Nanobody replacements against a Dialister LytTR-type protein

The target is an HTH LytTR-type domain-containing protein from Dialister.

Target sequence: MPLSGIAPYIRGEAATFIPNSSFAQEIVLISTEKSDRSLFYTTSGIIESKMTLRDIESLLFPLGFFRTHKGYIVNLSMIQEIQNQDNGTLLLTLAHYPREKVPVSRHYIKDFKNTLHLV

Starting nanobody, numbered sequentially along the chain: QVQLVESGGGLVQAGGSLRLSCTASGYTIDDAILAWYRQAPGKERELVAAITSDGITMYADSVKGRFTISRDNTKNTVSLQMDSLKPEDTAVYYCNAFDLDLPRRQVLNFWGQGTQVTVSS

Computed backbone of the complex, before any changes:
């Protein structure tokens, strides 16, 4: 892990943001892109919930989670790689689910970069 | 079997105080994120305050500095101290507990029935 404690994009190491409750460390991302319900992608498998992403975002944001897209919330500590896209957006690779590429859409990108202290 | 029961609501004059309490039964709150939400007539339910198992708190901007959330795991209880109440705080207040049961692969999201708070001018 880098000494900055931040997972700078491109280095391939996840930042360690302040972990908080034990169950939050098990959540990698939350998505509505494959279901009418919110799917919690955890280290132990995928769990569905009737909670909306809006409600989940409100509760988990102080625990190091960030909404990157209308259909995605990510655990910032699980980011392994950040790729610039030609259209000015970002694509995230996460621990435990490397095949689930998560976009950072234009709406969220300024706040995302500020949160991670990226330039 | 799981119940969250709120108490402490009522009618109070502006500038007054109330303390809401929520006690869980059939579920141990120790690992949960505990929250208070409110819903005024004709409005969407909004988060008022939350407290993590580690004691990290957050508040809506509209209540910051006036409301204080706390938890007592030994009594299985979460509380909301509401000071300097305003008519705009009039709403039904709901207790919420959020957790994961990873062995059973379940999201736990429990709600109380709500308690009315009415602040008169």
């Amino acid at each position: 892990m880098p000494l900055s404690g931040i997972a700078p994009y491109i280095r391939g190491e996840a930042a360690t943001f302040i972990p908080n409750s034990s169950f939050a460390q098990e959540i990698v991302l939350i998505s509505t892109e494959k279901s009418d319900r919110s799917l919690f992608y955890t280290t132990s498998g995928i769990i569905e919930s009737k909670m909306t992403l809006r409600d989940i975002e409100s509760l988990l944001f102080p625990l190091g989670f960030f909404r990157t897209h209308k259909g995605y919330i990510v655990n910032l500590s699980m980011i392994q790689e950040i790729q610039n896209q030609d259209n000015g957006t970002l694509l995230l690779t996460l621990a435990h689910y490397p095949r689930e590429k998560v976009p950072v859409s234009r709406h969220y990108i300024k706040d995302f970069k500020n949160t991670l202290h990226l330039v | 079997q799981v119940q969250l029961v709120e108490s402490g609501g009522g009618l109070v004059q502006a500038g007054g105080s109330l303390r809401l309490s929520c006690t869980a039964s059939g579920y141990t709150i120790d690992d949960a994120i505990l929250a208070w939400y409110r819903q005024a007539p004709g409005k969407e339910r909004e988060l008022v305050a939350a407290i993590t198992s580690d004691g990290i708190t957050m508040y809506a901007d509209s209540v910051k500095g006036r409301f204080t959330i706390s938890r007592d795991n030994t009594k299985n209880t979460v509380s909301l101290q509401m000071d300097s109440l305003k008519p705009e705080d009039t709403a039904v207040y709901y207790c919420n507990a959020f957790d994961l049961d990873l062995p059973r692969r379940q999201v736990l999201n429990f709600w109380g029935q709500g308690t009315q708070v009415t602040v008169s001018s």

The structures here are computed, so every effect on binding is a prediction and none is a measurement.

1. We begin with A35->R/F98->I, which is predicted to weaken binding greatly. In the starting binder, F98 of CDR3 lies against a hydrophobic patch of target F23, F40, M51, L59 and L60, while A35 of CDR1 just grazes L59. The variant cannot be placed reliably. Losing the ring or bringing a bulky charge near that patch could each be responsible, and the starting design remains the running best.

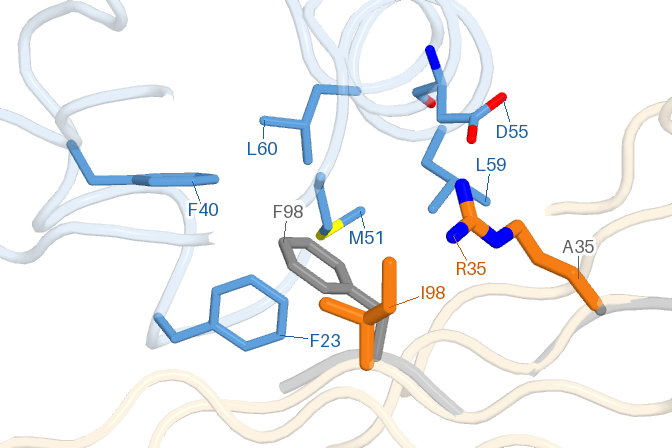
A35->R/F98->I laid onto the earlier pose near target F23, F40, M51, D55, L59 and L60, with old side chains gray, new ones orange and target residues blue. Throughout, dashed lines are the polar contacts of just the one model drawn; a bond that most other predictions lack is treated as absent in the text.

2. With Q106->R in CDR3, predicted affinity is about the same. Either side chain only brushes target I47, so the new charge probably has little to act on. Binder R105 loses its packing against I47, and we leave the replacement behind.

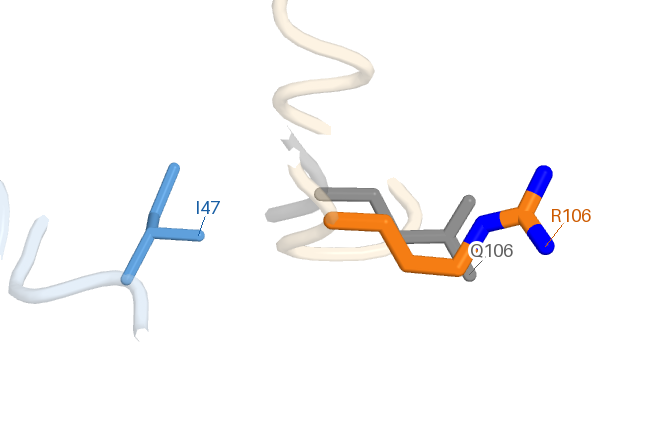
Q106->R beside target I47.

3. D99->Y, also in CDR3, leaves the modelled interaction essentially unchanged. Tyrosine rests on target F23, which aspartate hardly reached, and binder L100 picks up target I47. Added contact need not bring a predicted gain, and the running best stands.

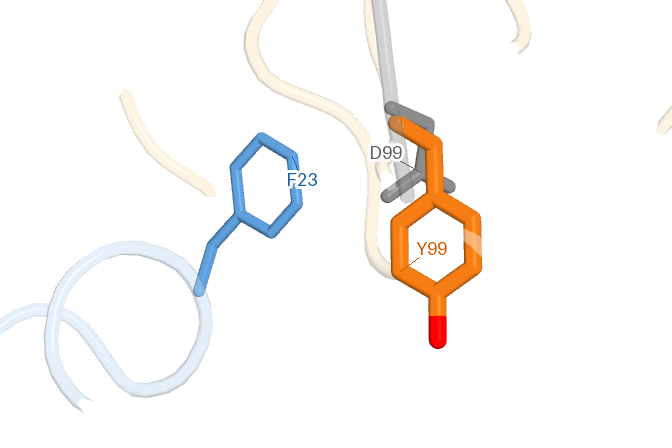
D99->Y beside target F23.

4. In CDR2, D54->K is expected to reduce affinity. The aspartate sits against target N20 and hydrogen-bonds to the backbone of S21. With lysine, the pose is uncertain. A flexible, positive side chain may suit this target loop poorly, so we keep D54.

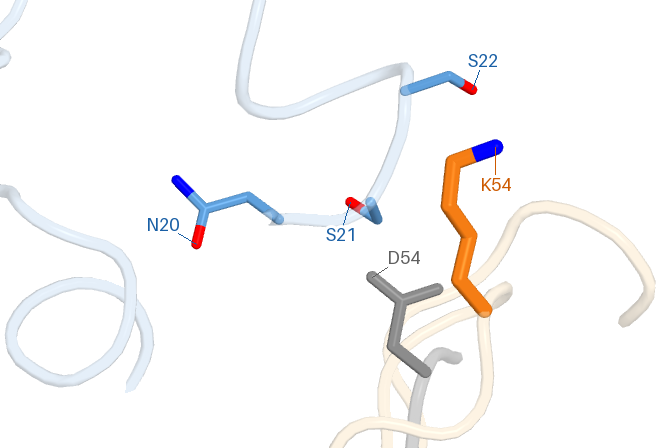
D54->K near target N20, S21 and S22.

5. This round pairs F98->W/L100->I in CDR3, and predicted affinity holds roughly steady. Tryptophan covers the same patch as phenylalanine. Isoleucine keeps target I27 but trades F23 for F40, while binder I33 gains target L59. Preserving an aromatic ring and a hydrophobic neighbour seems acceptable, but the pair is not adopted.

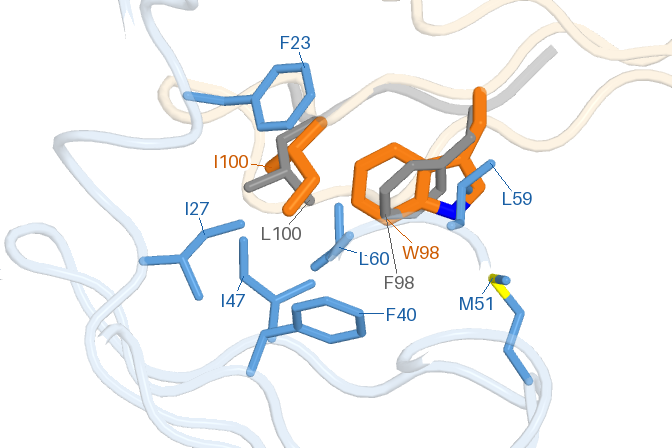
F98->W/L100->I among target F23, I27, F40, I47, M51, L59 and L60.

6. For S53->P/F98->K, the modelled interaction gets much weaker. Binder S53 of CDR2 has only a glancing contact with target S21, whereas F98 covers the hydrophobic patch, and no dependable pose emerges without them. Burying lysine there is plausibly costly, though proline could also distort CDR2. We discard both.

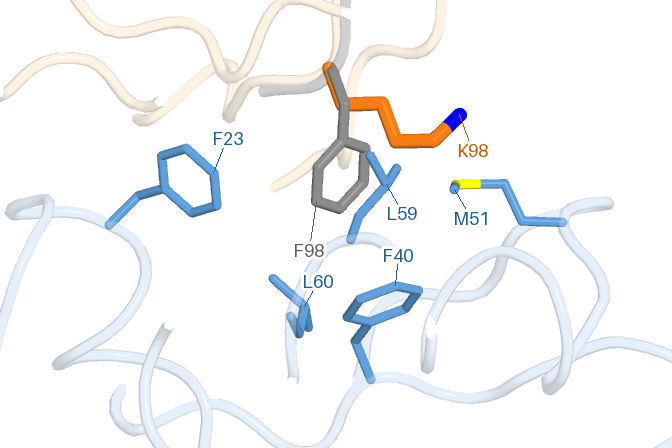
F98->K laid onto the earlier pose, facing target F23, F40, M51, L59 and L60.

7. R105->I in CDR3 is predicted to weaken binding. Arginine lies along target I47 and hydrogen-bonds to the backbone of S44. Isoleucine is shorter and has no side-chain donor, which may be the trouble, although its pose is too doubtful to tell. R105 stays.

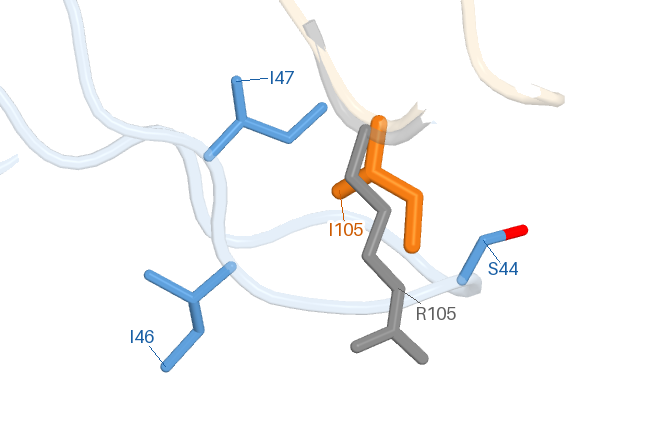
R105->I near target S44, I46 and I47.

8. With V107->K in CDR3, predicted affinity decreases sharply. Valine nestles against F40, I47 and S49 on the target's strands, and the lysine variant has no trustworthy placement. A long, charged side chain probably fits badly on this largely nonpolar surface, so we retain valine.

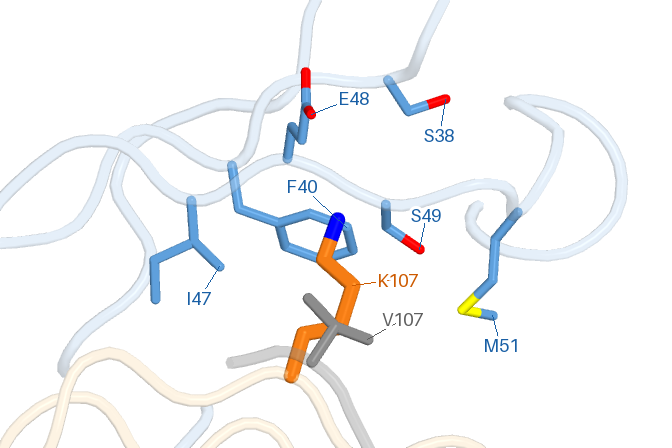
V107->K laid onto the earlier pose near target S38, F40, I47, E48, S49 and M51.

9. D99->I makes little difference to predicted affinity. Like aspartate, isoleucine only skims target F23, while elsewhere binder D54 settles against target S21. Position 99 appears tolerant of quite different chemistry, and our running best is still the starting design.

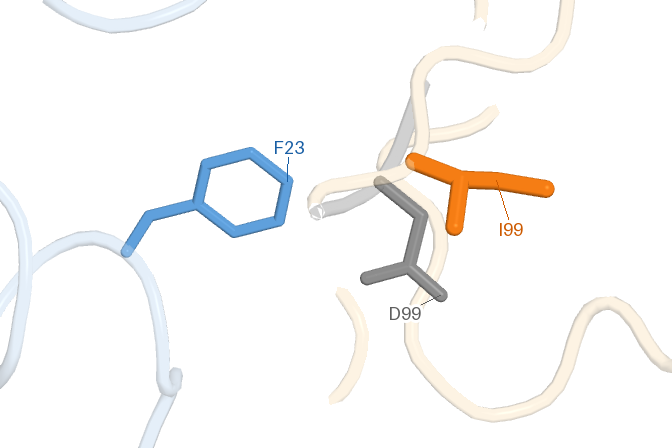
D99->I beside target F23.

10. F98->N is expected to reduce affinity. The ring's contacts with target F23, F40, M51, L59 and L60 give way to an unresolved pose. Here position 98 changes alone, so we can infer that a small polar amide is a poor substitute on this patch. F98 is kept.

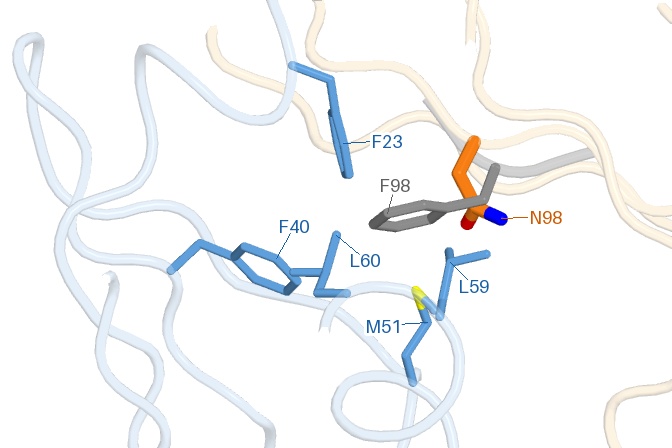
F98->N facing target F23, F40, M51, L59 and L60.

11. T52->S in CDR2 is predicted to strengthen binding greatly. Threonine presses on target L63, which serine only grazes in this model. Around it, binder I56 gains target L63, I33 gains L59, and D54 gains S21. Removing a methyl group may let the neighbours settle closer, though the latter contacts have appeared before without benefit, so the size of the effect is not fully explained. This becomes the running best.

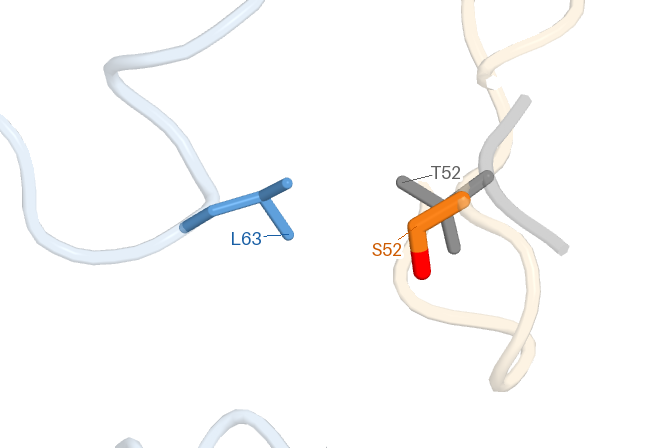
T52->S beside target L63.

12. On that background, N109->F in CDR3 is expected to enhance affinity. Both side chains contact target M51, but an aromatic ring is probably the better partner for nonpolar methionine. Binder F98 also regains target L60, a contact seen in the starting design. We carry F109 forward with S52.

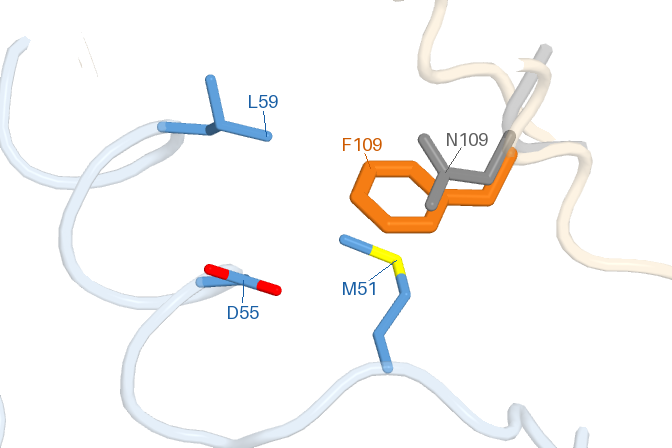
N109->F near target M51, D55 and L59.

13. With M58->N/D99->S, predicted affinity increases. In CDR2, asparagine keeps methionine's contact with target P62, and in CDR3, serine sits more closely on target F23 than aspartate does. Meanwhile, binder L47 loses target L59, and D54 loses a hydrogen bond to the backbone of target N20. These contacts offer no clear explanation, and we cannot credit either replacement separately. Both join the running best.

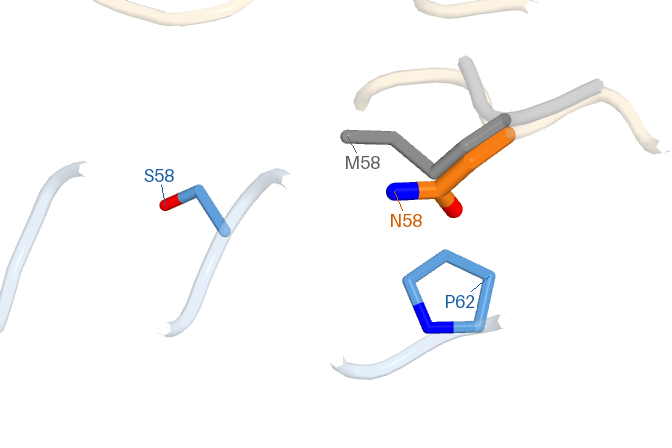
M58->N near target S58 and P62.

14. L100->T makes the modelled interaction far weaker. Leucine lies on target F23 and I27, and with threonine the binder's position becomes uncertain. Isoleucine, also branched near the backbone, was tolerated in round 5 alongside W98, so the likelier problem is lost hydrophobic bulk. We keep leucine.

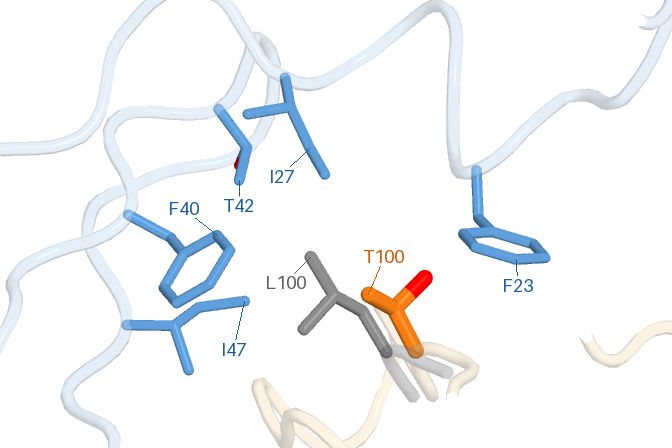
L100->T among target F23, I27, F40, T42 and I47.

15. For Q106->E, predicted affinity hardly moves. Glutamate stays at the fringe of target I47, as glutamine does, while binder D54 recovers its hydrogen bond to the backbone of target N20. Neither charge seems to matter at position 106, and the running best is unchanged.

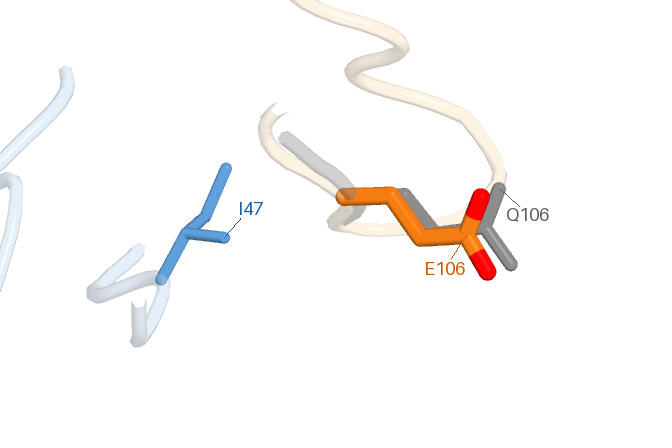
Q106->E beside target I47.

16. D54->W is expected to leave affinity about where it is. Tryptophan keeps the contact with target N20, extends to P19 and hydrogen-bonds to the N20 backbone. This suggests that the site has room for bulk and does not require a negative charge. Without a predicted gain, D54 remains.

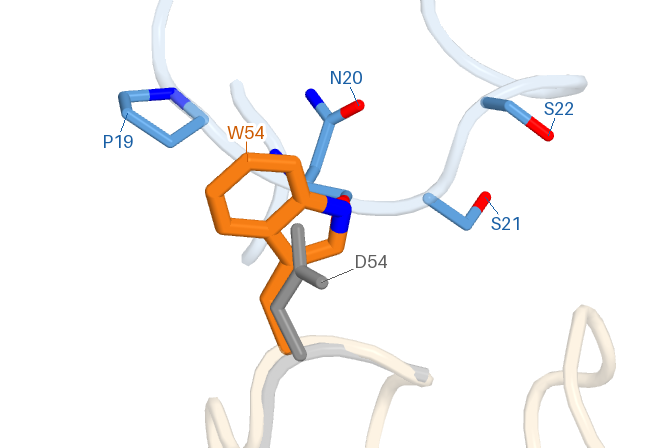
D54->W near target P19, N20, S21 and S22.

17. After S99->G, the modelled interaction is about as strong as before. Glycine largely gives up serine's contact with target F23. Binder I33 loses target L59, and D54 exchanges packing on target N20 for a hydrogen bond to S21. The side chain at 99 again seems to contribute little, and we stay with serine.

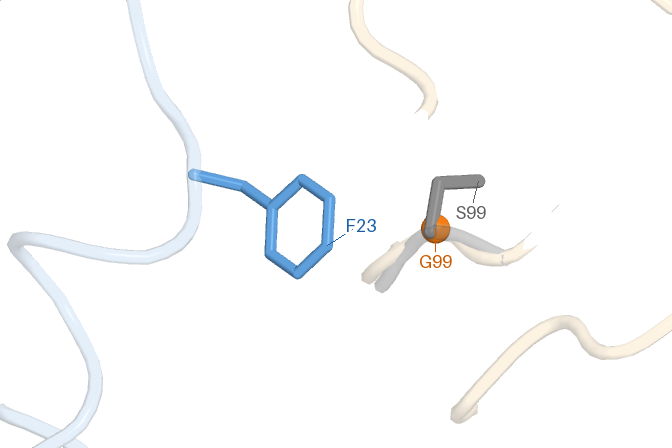
S99->G beside target F23.

18. D54->Y/F98->L is predicted to weaken binding substantially. Tyrosine preserves the contact with target N20. Leucine still reaches target F23, M51 and L59, but loses F40 and L60. Since position 54 accepted tryptophan, incomplete coverage of the hydrophobic patch is the likelier cause, though this pair cannot prove it. Neither replacement is kept.

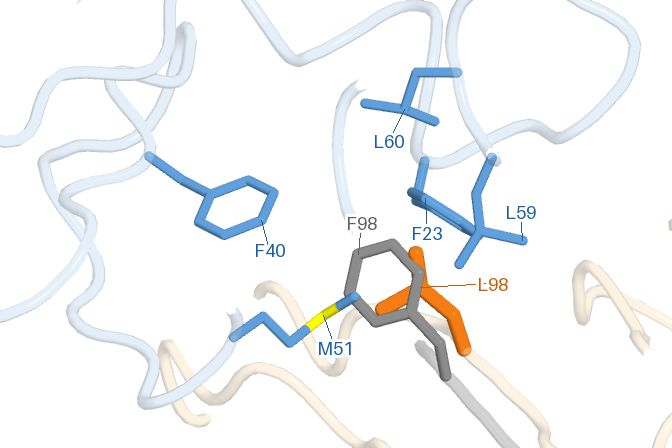
F98->L facing target F23, F40, M51, L59 and L60.

The best design overall comes from round 13 and carries T52->S/M58->N/D99->S/N109->F. It is predicted to bind much more strongly than the starting nanobody, with a confidently modelled interface.

Final nanobody: QVQLVESGGGLVQAGGSLRLSCTASGYTIDDAILAWYRQAPGKERELVAAISSDGITNYADSVKGRFTISRDNTKNTVSLQMDSLKPEDTAVYYCNAFSLDLPRRQVLFFWGQGTQVTVSS

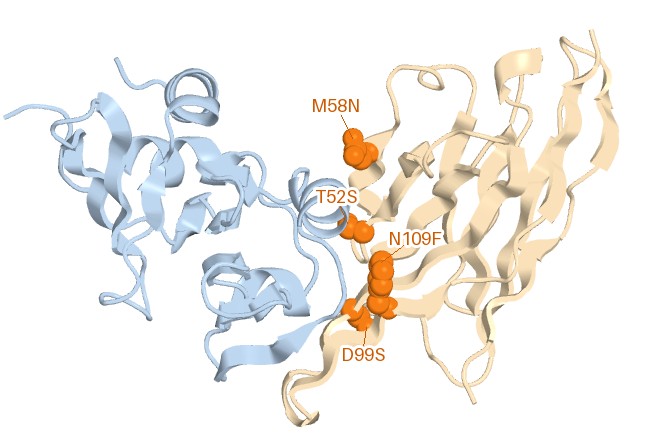
The whole final complex, with the target pale blue, the binder pale orange and side chains that differ from the start as orange spheres.

So what does this target want? Above all, the predictions favor hydrophobic coverage from CDR3. That means an aromatic ring at binder position 98 over target F23, F40, M51, L59 and L60, and a sizeable aliphatic side chain at 100 against I27. They also favor valine at 107 on the target's strands, phenylalanine at 109 on M51, and arginine at 105 along I47.

In CDR2, they favor a small serine at 52, with binder I56 and I33 of CDR1 sharing target L63. N58 and S99 are supported only as a pair. At the framework, binder E44 and R45 form modelled salt bridges with target R54 and D55, though their importance is untested.

Binder positions 99 and 106 look permissive, and extra contact at 54 brings no predicted benefit. The predictions argue against giving up the ring at 98, putting threonine at 100 or isoleucine at 105, and introducing lysine at 54 or 107.